Tuning a nanobody against an acyl carrier protein

The target is an acyl carrier protein from Propionibacteriaceae, or possibly one domain of it. The site is a helical surface that mixes hydrophobic, polar and charged side chains.

Target sequence: MASTEEIRVDLAEIVNDVAGVAAEDVQLDKSFVDDLGVDSLSMVEIIYACEDKFGVSIPDEDSKNLKTVGDAVAYIERAQA

Starting nanobody: QVQLQESGGGLVQAGGSLRLSCAVSGSFRLILETDWYRQAPGKQRELVASLDMFLPTEYADSVKGRFTITRDNAKNTVYLQMNSLKPEDTAVYYCHAVAFLSSGPGRGYDYWGQGTQVTVSS

All structures and effects on binding described here are computational predictions, not experimental measurements. Residues are numbered sequentially along each chain, not by an antibody scheme. Each step mutates the parent, meaning the best nanobody so far.

1. Q: Binder F54, in CDR2, rests against target S40, M43 and I47. What does F54V do? A: The modelled interface deteriorates sharply, and the parent stays. No reliable bound arrangement emerges, probably because valine is too short to cover the surface that the ring occupies.

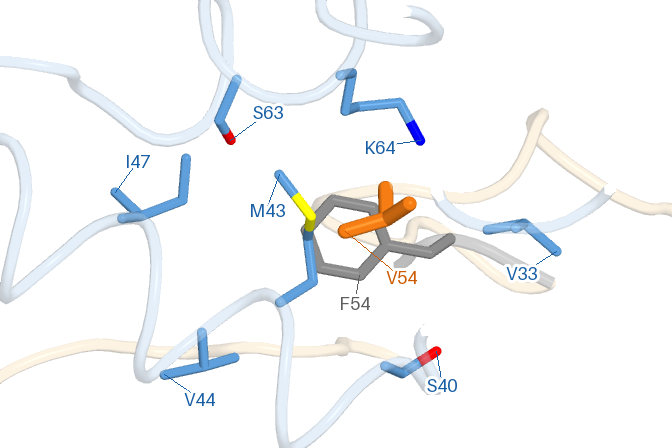
F54V amid target S40, M43, V44 and I47, with the old side chain gray, the new one orange and target residues blue. In every panel, a dashed line is a polar contact in that particular model; the text goes by what most predictions agree on, which may be fewer bonds.

2. Q: Next door, binder L55 lies against target S40. How does L55R fare? A: The calculation sees little difference, so the parent is kept. Arginine only grazes target V33 and S40, which suggests that the leucine contact contributes little.

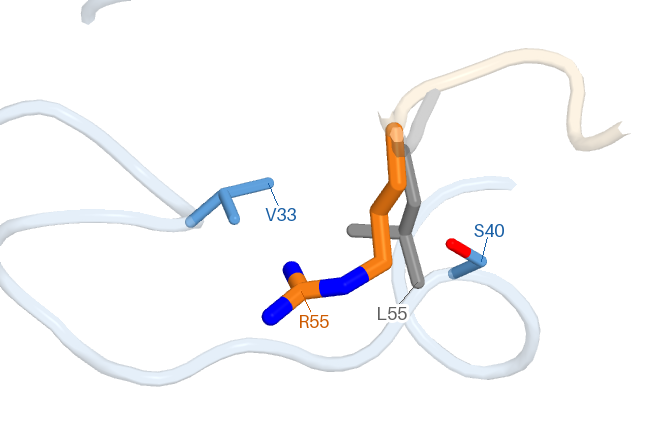
L55R beside target V33 and S40.

3. Q: In CDR1, binder R29 packs against and hydrogen-bonds to target Y48 and forms a salt bridge with target E51, while binder L32 covers target S40, L41 and V44. Binder L55 meets target S40, and R107 in CDR3 brushes target E45. What follows from R29K, L32I, L55S and R107T together? A: The set underperforms in silico and is dropped. Isoleucine keeps leucine's partners, but lysine loses the hydrogen bond and salt bridge, serine makes only glancing contact, and threonine makes none that lasts. The losses at binder position 29 are a plausible cause, though no mutation is isolated.

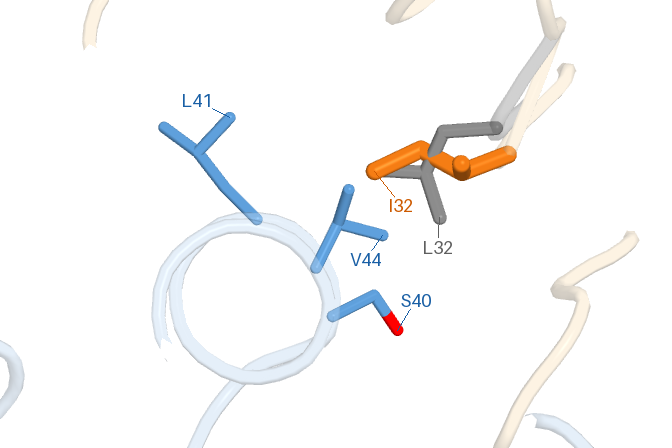
L32I with target S40, L41 and V44.

4. Q: What if binder L32, against target S40, L41 and V44, changes alone through L32D? A: The calculation strongly disfavors it, and leucine stays. The nanobody cannot be placed with confidence, likely because burying a carboxylate against hydrophobic side chains strips away its water with no compensation.

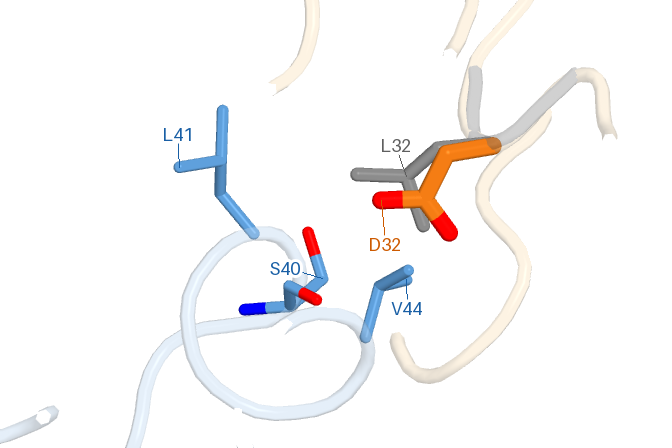
L32D, laid onto the parent's pose, near target S40, L41 and V44.

5. Q: Binder L55 touches target S40. In CDR3, S103 and P105 have no regular partner, and G108 skims target L41. What comes of L55R, S103R, P105D and G108T? A: The modelled interface improves, and all four pass into the new parent. Binder R103 lies against target Y48, hydrogen-bonds to its backbone and forms a salt bridge with target D52. Binder T108 packs against target L41, while binder R55 makes only faint contact and D105 stays free. Elsewhere, binder R29 gives up its bridge to target E51, and binder L32 its contact with target L41. The new CDR3 contacts probably outweigh these losses, but this step cannot divide the credit.

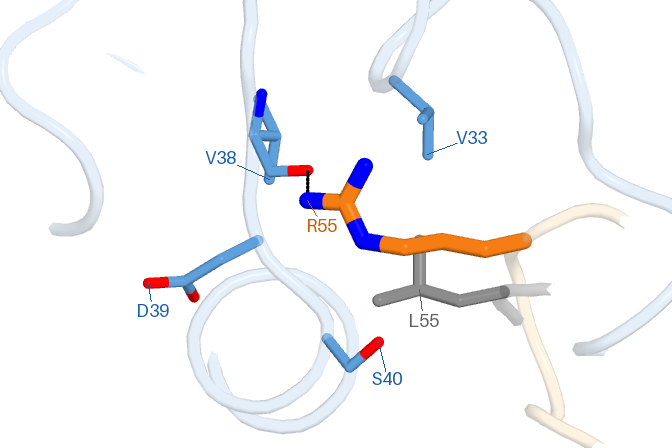
L55R near target V33, V38, D39 and S40.

6. Q: Binder G106, in CDR3, just reaches target L41 and E45. Does G106I matter? A: Predicted binding is about the same, so glycine remains. Isoleucine leans on target E45, but a hydrocarbon presumably gains little beside a charged residue.

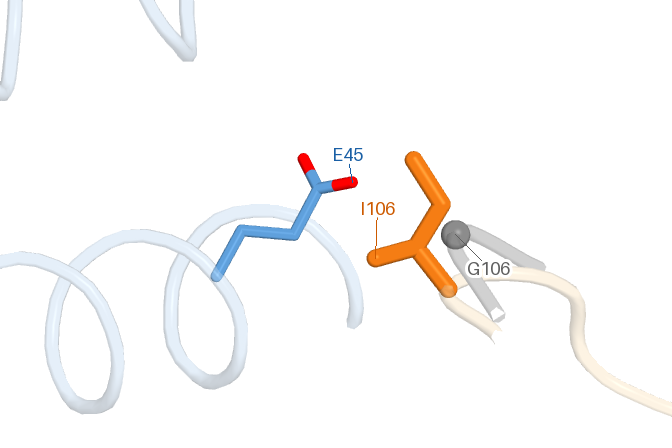
G106I next to target E45.

7. Q: Binder E33, in CDR1, has no persistent contact with the target. What does E33R change? A: It is predicted to stabilize the complex and is carried forward. Arginine has no steady partner either, so contacts do not explain the gain. The target is rich in acidic residues, and replacing a negative charge with a positive one may help at a distance.

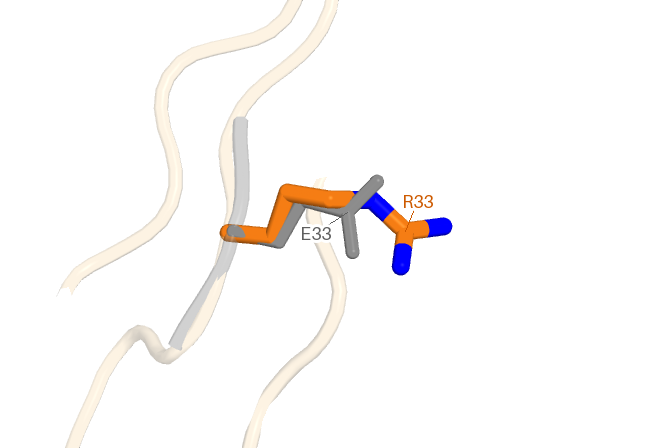
E33R, with no target residue close enough to draw.

8. Q: In this parent, L32 meets target S40, F54 spans target S40, M43, V44, I47 and K64, and F100 in CDR3 covers target L41, V44 and Y48. Binder R103 holds target Y48 and pairs with target E51 and D52. How do L32D, F54W, F100L and R103N perform together? A: They underperform badly in silico, and none is kept. No dependable complex is found. L32D may be enough to account for this, given step 4, so the other mutations cannot be judged individually.

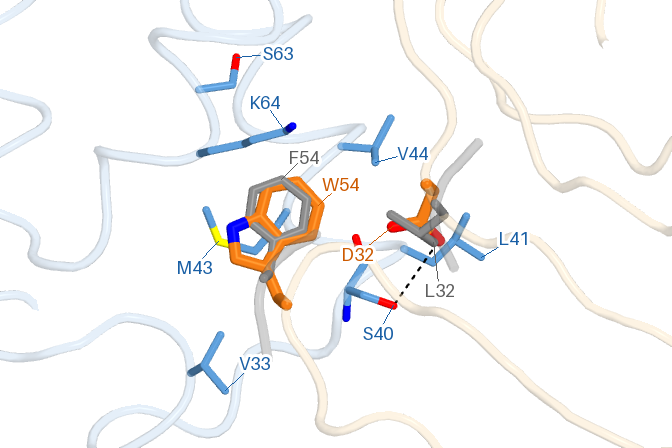
F54W and L32D among target residues including S40, L41, M43 and V44.

9. Q: Binder D52, in CDR2, hydrogen-bonds to target S40, and binder L32, F100 and R103 have the contacts just described. What about L32F, D52S, F100S and R103W? A: This combination is heavily disfavored by the calculation, leaving the parent in place. The binding geometry becomes uncertain. Altering packing and polar partners at once probably removes too much support, though no single mutation can be blamed.

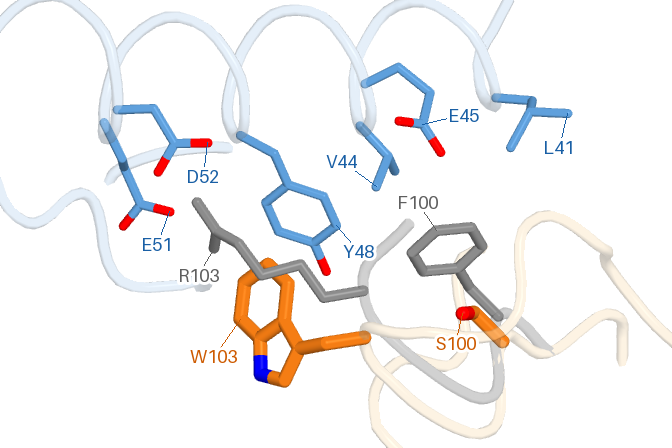
R103W and F100S, laid onto the parent's pose, with target L41, V44, Y48, E51 and D52.

10. Q: The ring of binder F100 sits against target L41, V44 and Y48. What is the effect of F100M? A: The variant outperforms the parent in silico and replaces it. Methionine retains target V44 and Y48 but lets go of L41. The contacts alone do not explain the gain; perhaps a flexible hydrophobic chain fits here more easily than a rigid ring.

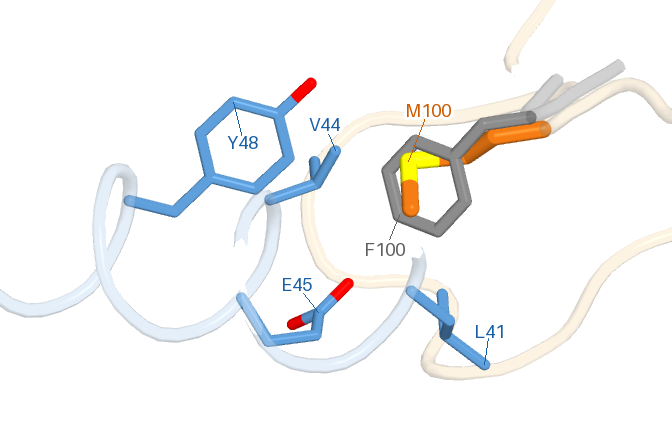
F100M with target L41, V44, E45 and Y48.

11. Q: Binder F54 still spans target S40, M43, V44, I47 and K64. Where does F54L lead? A: It is predicted to destabilize the complex greatly, so phenylalanine stays. Leucine reaches target V33, S40 and M43 but misses V44, I47 and K64. Binder M53 shifts from target D60 to S40 and V44, while binder L30 and L32 lose target D60 and V44, respectively. Together with F54V, this suggests that smaller aliphatic groups cannot seat the loops as the ring does.

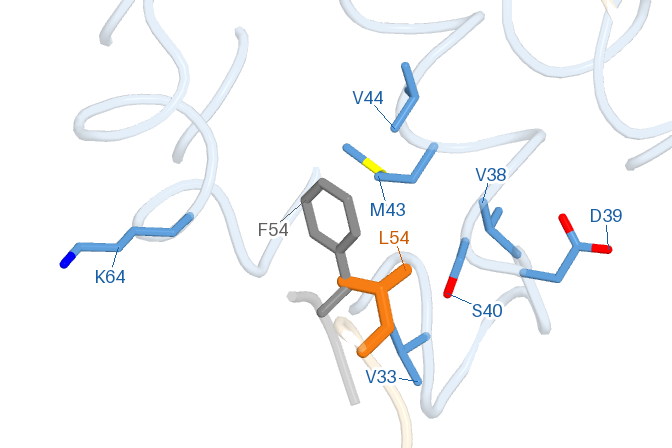
F54L among target residues including V33, S40, M43 and V44.

12. Q: Binder R103 packs against target Y48, hydrogen-bonds to its backbone and bridges to target E51 and D52. What happens with R103L? A: The modelled interface deteriorates markedly, and the mutation is discarded. Leucine preserves only the packing, and binder R29 and L32 lose target Y48 and V44, respectively. The missing charge and hydrogen bond are the likely cost.

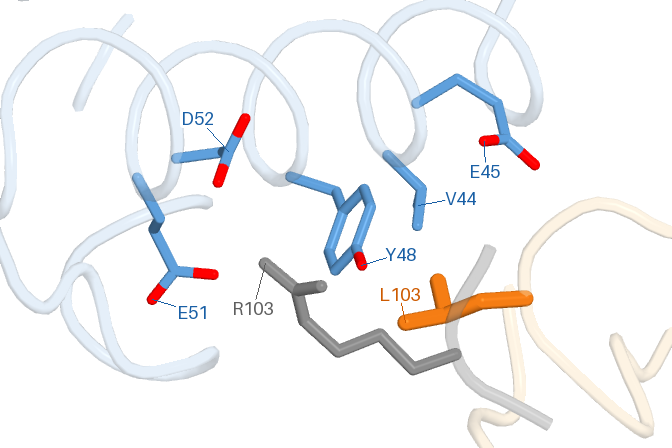
R103L with target V44, E45, Y48, E51 and D52.

13. Q: Binder D52 makes its hydrogen bond to target S40. How does D52T compare? A: It underperforms by a wide margin in silico, and aspartate is retained. No convincing placement results. Threonine can hydrogen-bond, but it is branched and neutral, and may lack the geometry or charge that suits this serine.

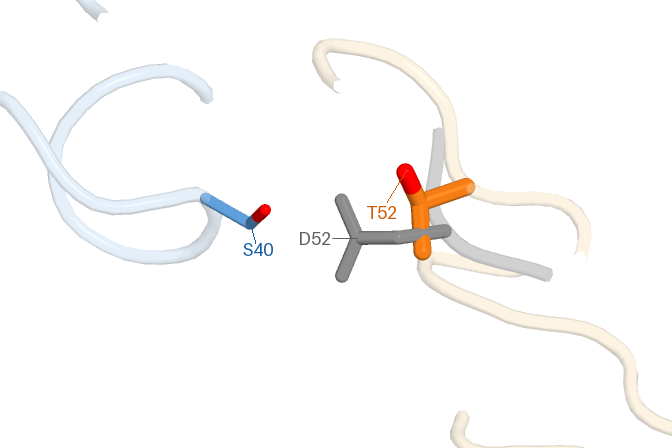
Binder D52T beside target S40.

14. Q: Return to binder R103 and its target partners Y48, E51 and D52. What does R103K do? A: The calculation disfavors it, though less severely than R103L, and the parent stands. Lysine touches target Y48 without the hydrogen bond or salt bridges, and binder L32 and F54 lose target V44 and K64, respectively. Charge alone seems insufficient: arginine's broad, flat guanidinium can engage several partners in a way that lysine's amine may not.

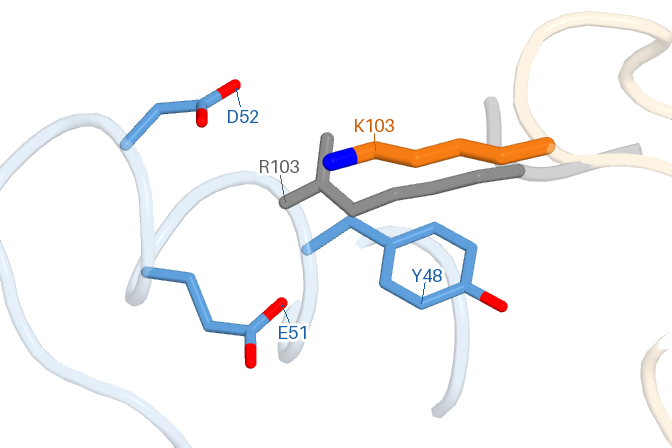
R103K with target Y48, E51 and D52.

15. Q: And R103F, facing the same target Y48, E51 and D52? A: A large destabilization is predicted, so arginine stays. The ring settles against target V44 and Y48 with none of the polar links. Binder R29 and M100 stop packing against target Y48, and binder L30 leaves target D60. The ring may disturb its neighbours while offering the acids nothing.

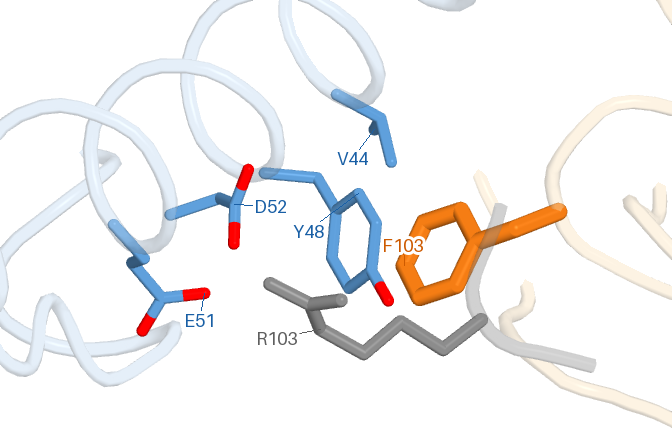
R103F with target V44, Y48, E51 and D52.

16. Q: Binder D52 remains hydrogen-bonded to target S40. What results from D52Y? A: The modelled interface deteriorates steeply, and the parent is unchanged. The complex has no trustworthy arrangement. Tyrosine may be too bulky, but since the much smaller threonine also fares poorly, losing the carboxylate is the likelier common cause.

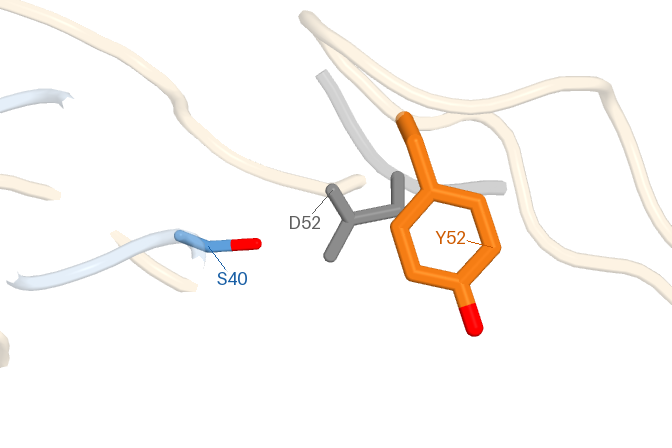
Binder D52Y beside target S40.

17. Q: In the current parent, the backbone of G106 hydrogen-bonds to target E45. How does G106Y turn out? A: It runs about level with the parent in silico and is not adopted. Tyrosine lies against target E45 and Y48, but the backbone bond disappears. Binder R103 also loses its hydrogen bond to target Y48, and binder L32 its contact with target V44, so gains and losses may cancel.

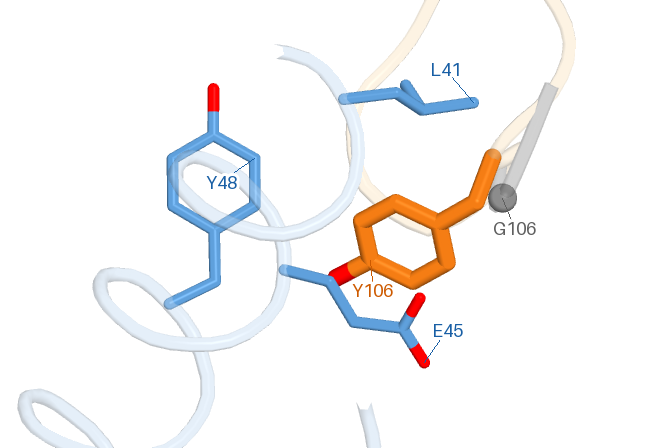
G106Y with target L41, E45 and Y48.

The best design is the one from step 10, carrying E33R, L55R, F100M, S103R, P105D and G108T. It far outperforms the starting nanobody in silico, and its interface is predicted with confidence.

Final nanobody: QVQLQESGGGLVQAGGSLRLSCAVSGSFRLILRTDWYRQAPGKQRELVASLDMFRPTEYADSVKGRFTITRDNAKNTVYLQMNSLKPEDTAVYYCHAVAMLSRGDGRTYDYWGQGTQVTVSS

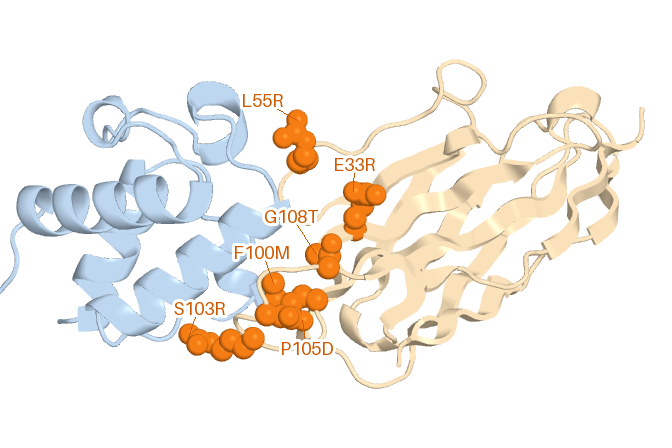
The whole final complex, with the target pale blue, the binder pale orange and side chains that differ from the start as orange spheres.

The predictions favor a binder that covers the target's hydrophobic patch and meets the neighbouring polar groups precisely. They prefer phenylalanine at binder position 54, over target M43, V44 and I47; aspartate at binder position 52, for target S40; and arginine at binder position 103, for target Y48, E51 and D52. Binder L32 and a flexible M100 supply hydrophobic packing around target V44, and arginine is favored over glutamate at binder position 33 even without steady contact. Binder R29, L30, M53 and T108 also touch the target, but none is tested alone, while binder positions 55 and 106 tolerate the single mutations tried. The calculations argue against shrinking binder F54, placing an acid at binder position 32, removing the carboxylate of binder D52, or replacing binder R103, even with lysine.